A histidine at the end of a helix marks one edge of the site explored here, beside a hydrophobic patch bordered by charged side chains. The target is a restriction endonuclease from Streptomycetaceae, possibly a single domain of it, and the binder is a 73-residue miniprotein. All structures and binding effects described here come from computation, not laboratory measurement.

Target sequence: MKQLAAMSATGFEQACADLLARDGFRSTRRVGGAGDLGVDVTARDDAGRLLILQCKQYQNPVGSGHVQKFNGTARLHHGADLPIMIGLNGFTQPAVDFAQYHQLILMGRPELKKWAHGQHLYDVLGIEDSTQ

Starting binder sequence: NPSPSGLTPEQDQRVLEALLKYVRVEGSLAIMRESLEEMLAESEGGNAEAIRAAIRRVDERTAEMAALRSRLP

A model of the two together, with the target as the first chain:
Amino acid sequence: MKQLAAMSATGFEQACADLLARDGFRSTRRVGGAGDLGVDVTARDDAGRLLILQCKQYQNPVGSGHVQKFNGTARLHHGADLPIMIGLNGFTQPAVDFAQYHQLILMGRPELKKWAHGQHLYDVLGIEDSTQ
Amino acid sequence: NPSPSGLTPEQDQRVLEALLKYVRVEGSLAIMRESLEEMLAESEGGNAEAIRAAIRRVDERTAEMAALRSRLP
């Protein structure tokens, strides 16, 4: 029987994949985080937009260097339409400023809790649903 | 520092972990439900009723998980 362990990085990534599936996103997949990528979960919405999620469980706020690397990986290398970084203990102001400038979506603990409680990801983040 | 909910950081982490655990169980039940619906579409008579009963049990468990999740802060 699997034990009820503290949330691991892999367990957190799988929970995010499950949340996306619950919300009706397609092709939801955990990427398998050995390596260099910093991409943890991918999915597509009904419009075909590519979502790429990266999850940071750092005790300190996530700095702009991590957000810059994510921009290069998710948007520039993988072509994400909706690159989302989750920082469980928040982001520094320079990280927020960089993300805003580059249209990267940052998600903190309050947003994750709303999402986990049942609210659709796009409603949590204020993203318009493109089902036309 | 306490979160906006008044919980300590450690308490808030435990709540989040519980929420995500319930979500993972709900996800597994949704997959099982889909398989049962596919089986039902090809079934007749008593087999169909057994499958419907299984679907009702899955739905009961899903509702239980959502109820537990809703009680967390």

Every mutation is in the binder. Each trial starts from the best design so far and is compared with it.

Trial 1. In the binder's first helix, Leu16 rests against the target's Leu88, Arg109 and Leu112, while Arg24 touches target Gln14 and Ala15 and forms a salt bridge with target Asp18. How do p.Leu16Trp and p.Arg24Met together affect affinity?

Result: Predicted affinity decreases, and no reliable binding arrangement emerges. Tryptophan may crowd its neighbours, and methionine cannot form a salt bridge, but their effects cannot be separated.

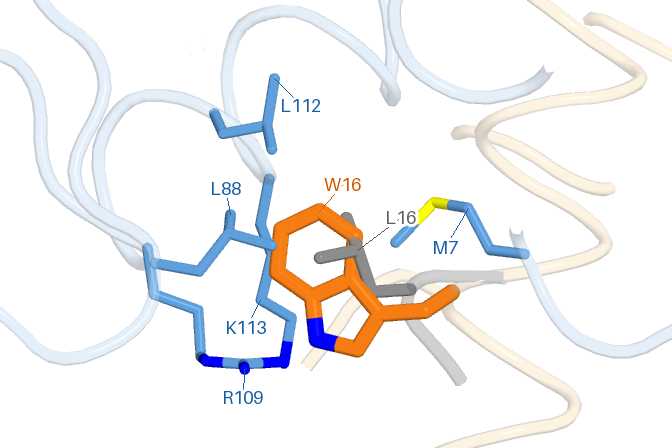
Close-up of p.Leu16Trp overlaid on the earlier complex near target Leu88, Arg109 and Leu112, with the old side chain gray, the new one orange and target residues blue. These views use one predicted model apiece and draw its polar contacts as dashes; the discussion ignores those that don't recur across predictions.

Trial 2. What is the expected outcome of p.Leu16Lys alone, replacing the leucine that contacts target Leu88, Arg109 and Leu112?

Result: Probably diminished binding. The binder again cannot be placed with confidence. A positive charge is likely unwelcome between leucines and next to an arginine.

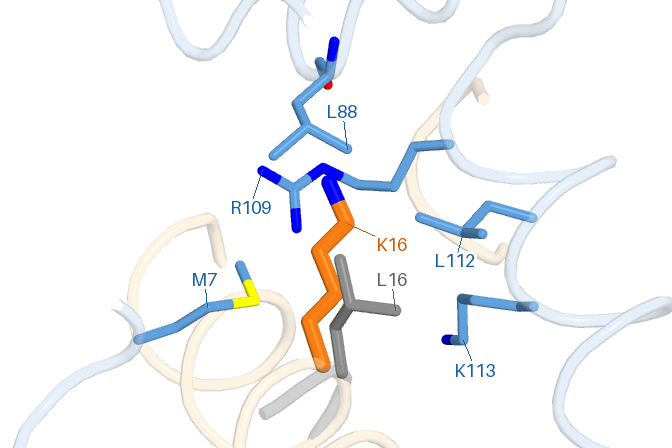
Close-up of p.Leu16Lys overlaid on the earlier complex near target Leu88, Arg109 and Leu112.

Trial 3. Binder Val23, in the first helix, touches the target's Asp18, Leu19 and Ala116. In which direction does p.Val23Ala push binding?

Result: Sharply upward, in the prediction, and the mutation is kept. Alanine retains only the contact with target Leu19, while binder Glu26 gains a salt bridge to target Arg22. Alanine favors a helix more than branched valine does, and its small size may let this helix settle more comfortably.

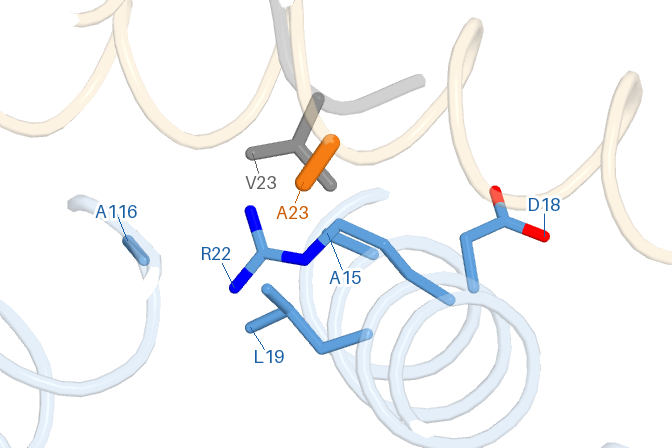
Close-up of p.Val23Ala with target Asp18, Leu19, Arg22 and Ala116.

Trial 4. Near the start of the same helix, binder Asp12 forms salt bridges with the target's Arg109 and Lys113. What does p.Asp12Trp do to the interaction?

Result: It greatly loosens the modelled interaction, leaving the binder's position uncertain. A bulky neutral ring cannot pair with these positive charges, which suggests that the aspartate anchors this end of the helix.

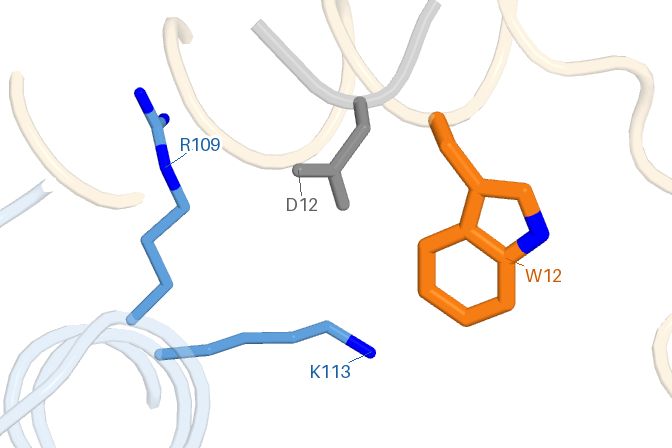
Close-up of p.Asp12Trp with target Arg109 and Lys113.

Trial 5. Binder Leu20, midway along the contact surface, lies against the target's Met7, Phe12 and Ala15. How does p.Leu20Phe affect affinity?

Result: Predicted affinity increases greatly, and this mutation joins p.Val23Ala. The ring keeps the old contacts and also reaches target Leu19, Leu112 and Ala116, apparently filling a hydrophobic pocket that leucine only partly occupies. The gain comes even though binder Glu26 loses its salt bridge and binder Arg24 no longer touches target Ala15.

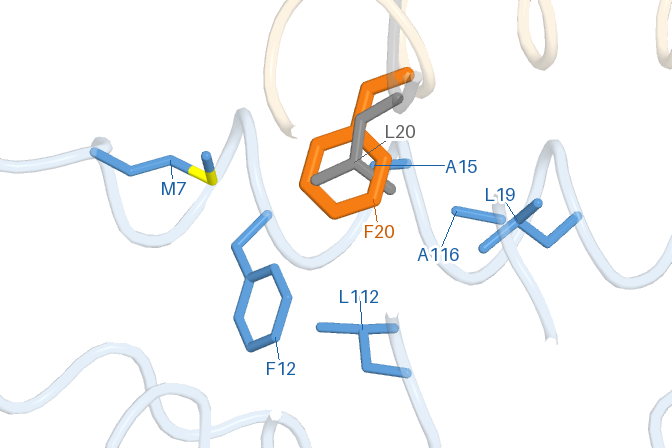
Close-up of p.Leu20Phe with target Met7, Phe12, Ala15, Leu19, Leu112 and Ala116.

Trial 6. Further along the helix, binder Gly27 only grazes the target's Asp18, Ala21 and Arg22. What is the expected outcome of p.Gly27Leu?

Result: Probably much diminished binding. Leucine does contact target Asp18 and Ala21, but binder Ala23, Arg24 and Glu26 lose their packing against target Leu19, Asp18 and Arg22, respectively. The added side chain seems to act as a wedge.

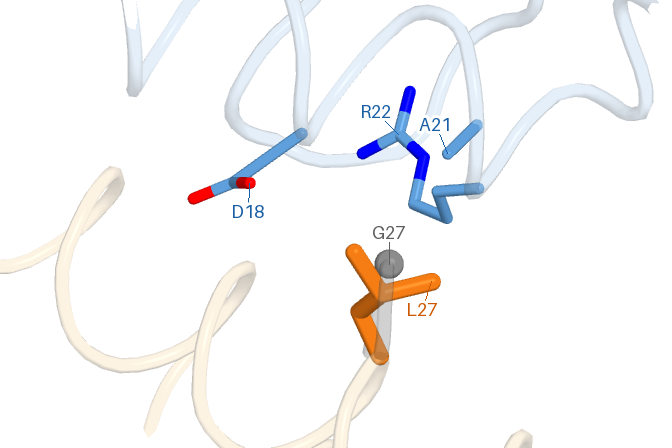
Close-up of p.Gly27Leu with target Asp18, Ala21 and Arg22.

Trial 7. In which direction does p.Gly27Trp push binding, with an aromatic ring replacing that same glycine beside target Asp18, Ala21 and Arg22?

Result: Steeply downward, by the computation. Tryptophan presses against these residues and the binder shifts. New contacts appear elsewhere, but binder Leu19, Ala23 and Glu26 part from target Ala116, Leu19 and Arg22, respectively. Both substitutions suggest that the helix passes too close to the target here to admit a large side chain.

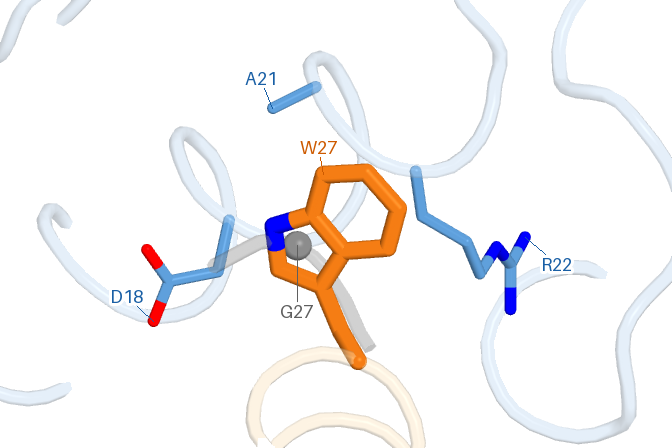
Close-up of p.Gly27Trp with target Asp18, Ala21 and Arg22.

Trial 8. Binder Ala23 sits against the target's Leu19. What does p.Ala23Ser do to the interaction?

Result: It loosens the predicted interaction, although serine keeps that contact and adds a hydrogen bond to target Arg22. The bond may not repay the cost of placing a hydroxyl beside a leucine, and serine is also less suited to a helix.

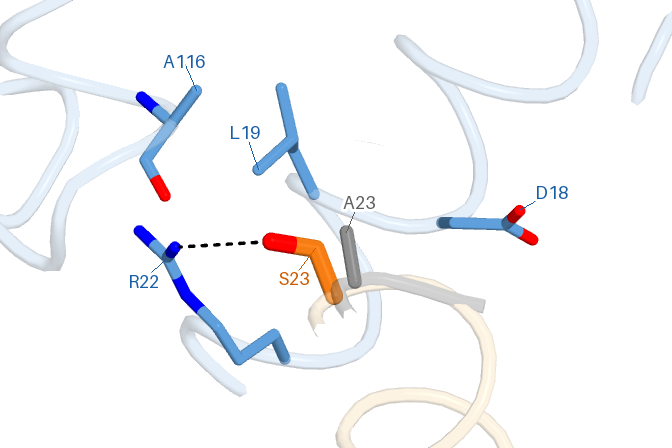
Close-up of p.Ala23Ser with target Asp18, Leu19, Arg22 and Ala116.

Trial 9. Binder Gln13, early in the first helix, makes a hydrogen bond with the target's Arg109. How does p.Gln13Lys affect affinity?

Result: Computed affinity decreases. The hydrogen bond disappears, and lysine merely brushes target Arg109 and the stretch from Leu4 to Met7. The likely explanation is that a hydrogen-bond acceptor has given way to a charge that arginine repels.

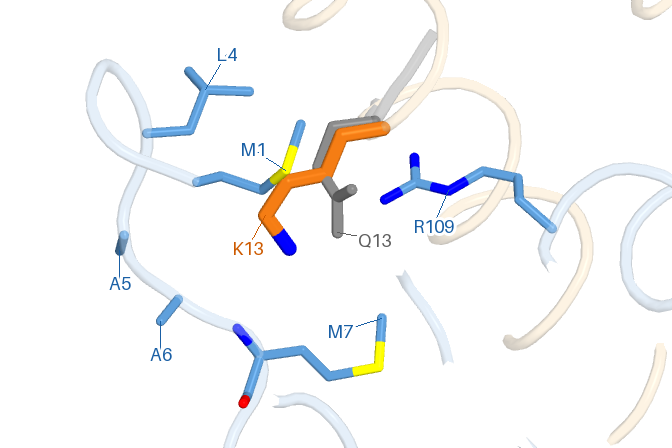
Close-up of p.Gln13Lys with target Arg109 and nearby residues including Leu4 and Met7.

Trial 10. The binder's own Leu19, also in the first helix, lies against the target's Ala116 and His117. What is the expected outcome of p.Leu19Ala?

Result: Probably much diminished binding. Alanine still meets target Ala116 but falls short of His117. This position appears to need enough length to cover the histidine ring.

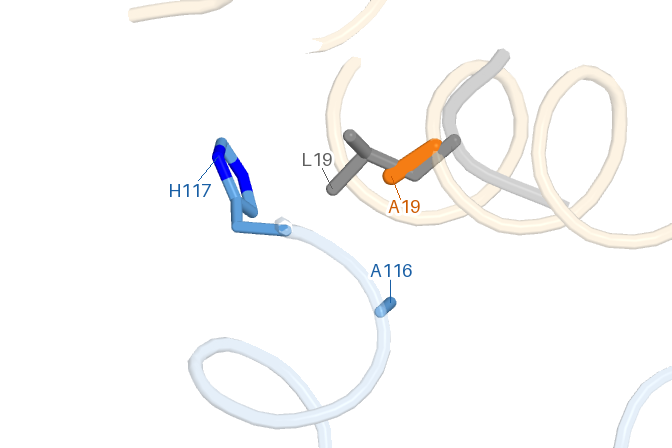
Close-up of p.Leu19Ala with target Ala116 and His117.

Trial 11. Binder Glu17 touches the target's Met7, and binder Phe20 occupies the pocket around target Phe12. In which direction do p.Glu17Phe and p.Phe20Glu, which swap these side chains, push binding?

Result: Far downward, in the model. The binder adopts a different placement, in which neither new residue holds a lasting contact. A carboxylate would suit the hydrophobic pocket poorly, though this trial cannot assign the loss to either mutation.

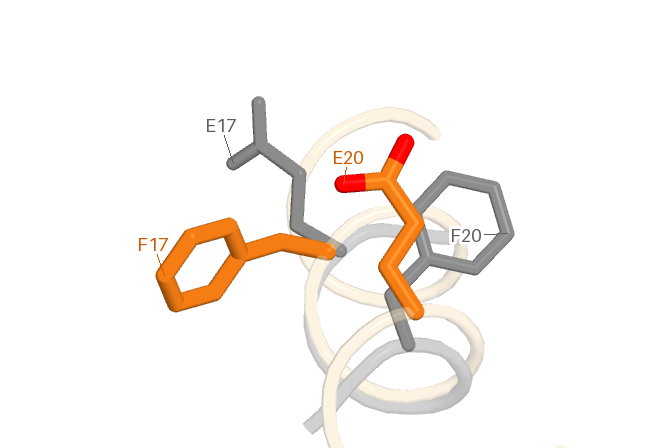
Close-up of p.Glu17Phe and p.Phe20Glu with the old and new binders superimposed and no target residues drawn.

Trial 12. Binder Leu19 covers target Ala116 and His117, while binder Arg24 touches target Gln14 and pairs with target Asp18. What do p.Leu19Asn and p.Arg24Asn do to the interaction?

Result: They greatly loosen the predicted interaction, and the binder sits differently on the target. Its Asn19 finds no consistent partner, and its Asn24 only skims target Gln59. Short, neutral, polar side chains probably replace neither the hydrophobic contact nor the salt bridge, but each one's share of the loss is unknown.

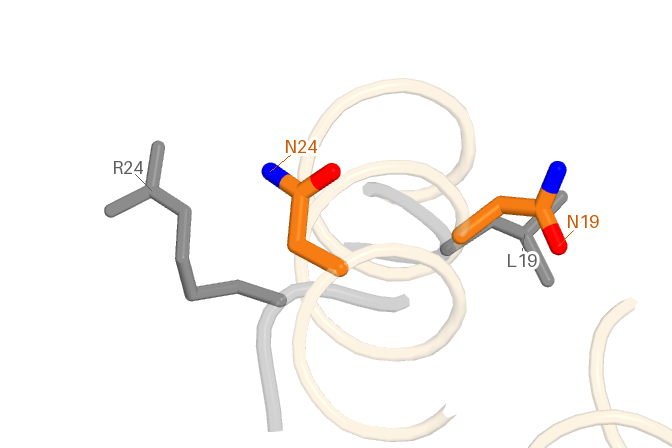
Close-up of p.Leu19Asn and p.Arg24Asn with the old and new binders superimposed and no target residues drawn.

Trial 13. Binder Glu26, in the first helix, leans against the target's Arg22, at this stage without a salt bridge. How does p.Glu26Ser affect affinity?

Result: Predicted affinity decreases steeply, and no dependable arrangement is found. Glutamate's reach and negative charge may both matter beside the arginine, even without a direct ion pair.

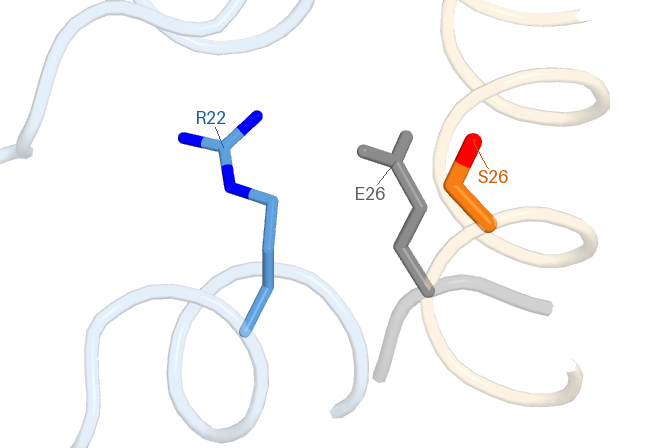
Close-up of p.Glu26Ser with target Arg22.

Trial 14. In the binder's C-terminal loop, Leu72 makes only glancing contact with the target's His117. What is the expected outcome of p.Leu72Lys?

Result: Probably much diminished binding, with the binder's placement left in doubt. So light a contact does not explain so large an effect. One possibility is that added positive charge is unfavorable near binder Arg69, which already lies close to target Arg22.

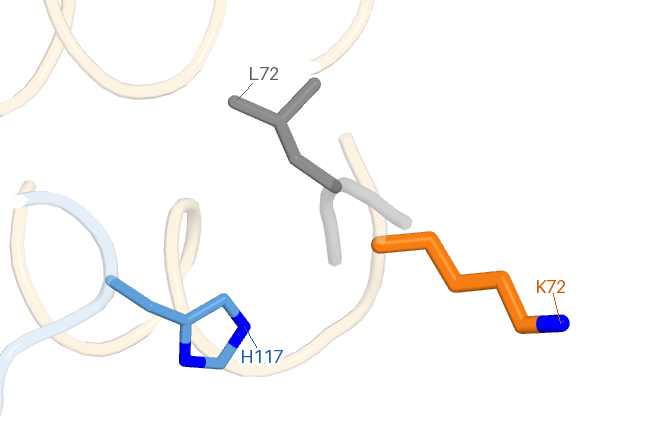
Close-up of p.Leu72Lys with target His117.

Trial 15. Binder Arg24 rests against the target's Gln14 and Asp18, forming a salt bridge with the latter. In which direction does p.Arg24Lys push binding?

Result: Strongly downward, as predicted, and the complex has no well-defined arrangement. Since lysine preserves the charge, arginine probably contributes something more, such as the reach and hydrogen-bonding geometry of its flat guanidinium group.

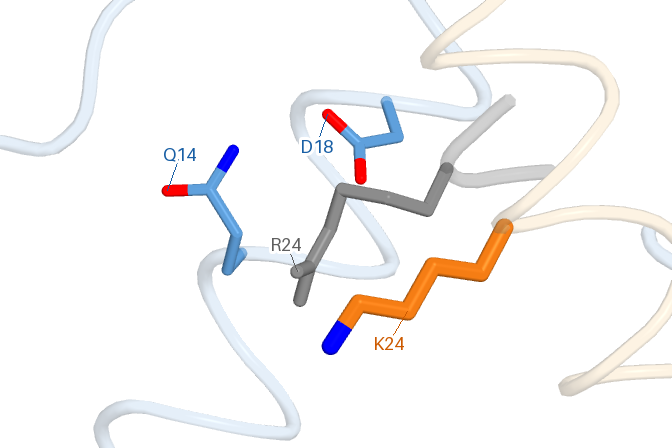
Close-up of p.Arg24Lys with target Gln14 and Asp18.

Trial 16. Late in the first helix, binder Glu34 just reaches the target's Arg26, and binder Glu42 has no persistent contact with the target. What do p.Glu34Met and p.Glu42Arg do to the interaction?

Result: They tighten the modelled interaction, and both are carried forward. Binder Met34 lightly brushes target Ala21, Gly24 and Phe25, while binder Arg42 still has no regular partner. These faint contacts do not account for the gain, and neither mutation can be credited alone.

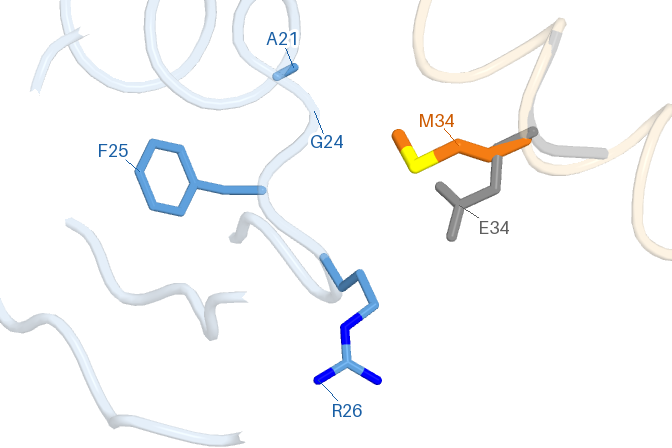
Close-up of p.Glu34Met with target Ala21, Gly24, Phe25 and Arg26.

Trial 17. Binder Pro9, at the start of the first helix, makes no sustained contact with the target, while binder Ala23 touches target Leu19. How do p.Pro9Asp and p.Ala23Ser affect affinity?

Result: Predicted affinity decreases. Binder Asp9 grazes target Met1 and Leu4, and binder Ser23 still meets target Leu19, but the backbone of binder Leu72 loses a hydrogen bond to target His117. The serine is a plausible cause, given its effect alone in trial 8, while the aspartate's part is unresolved.

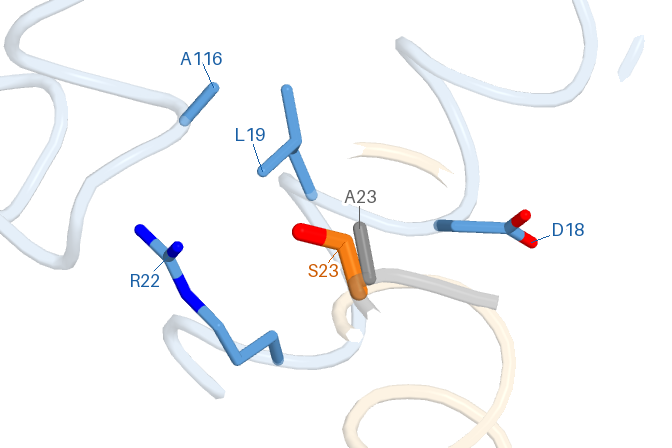
Close-up of p.Ala23Ser with target Asp18, Leu19, Arg22 and Ala116.

The best design overall comes from trial 16 and carries p.Leu20Phe, p.Val23Ala, p.Glu34Met and p.Glu42Arg. It is predicted to bind far better than the starting design, and its interface is modelled with confidence.

Final binder sequence: NPSPSGLTPEQDQRVLEALFKYARVEGSLAIMRMSLEEMLARSEGGNAEAIRAAIRRVDERTAEMAALRSRLP

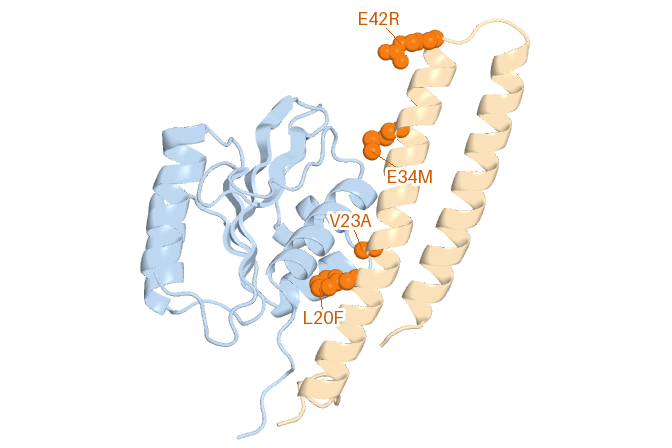
The whole final complex, with the target pale blue, the binder pale orange and the side chains that differ from the start shown as orange spheres.

For this target, the predictions favor a helix with a hydrophobic centre and complementary charges around it. Binder position 20 does best with phenylalanine in the pocket formed by target Met7, Phe12, Ala15, Leu112 and Ala116. Position 19 wants a side chain long enough to reach target His117, as leucine is, and position 16 prefers leucine to lysine. Where the helix runs close to the target, the favored residues are alanine at 23 and glycine at 27.

Around this centre, the predictions favor binder Asp12 facing target Arg109 and Lys113, binder Gln13 bonding to target Arg109, binder Arg24 paired with target Asp18, and binder Glu26 beside target Arg22. Binder Arg69 and the backbone of the C-terminal loop also hold target His117, while binder Met34 and Arg42 are supported only as a pair. The changes to avoid are bulk at 27, valine or serine at 23, shortening at 19 or 26, loss of the acid at 12, and lysine at 13, 16, 24 or 72.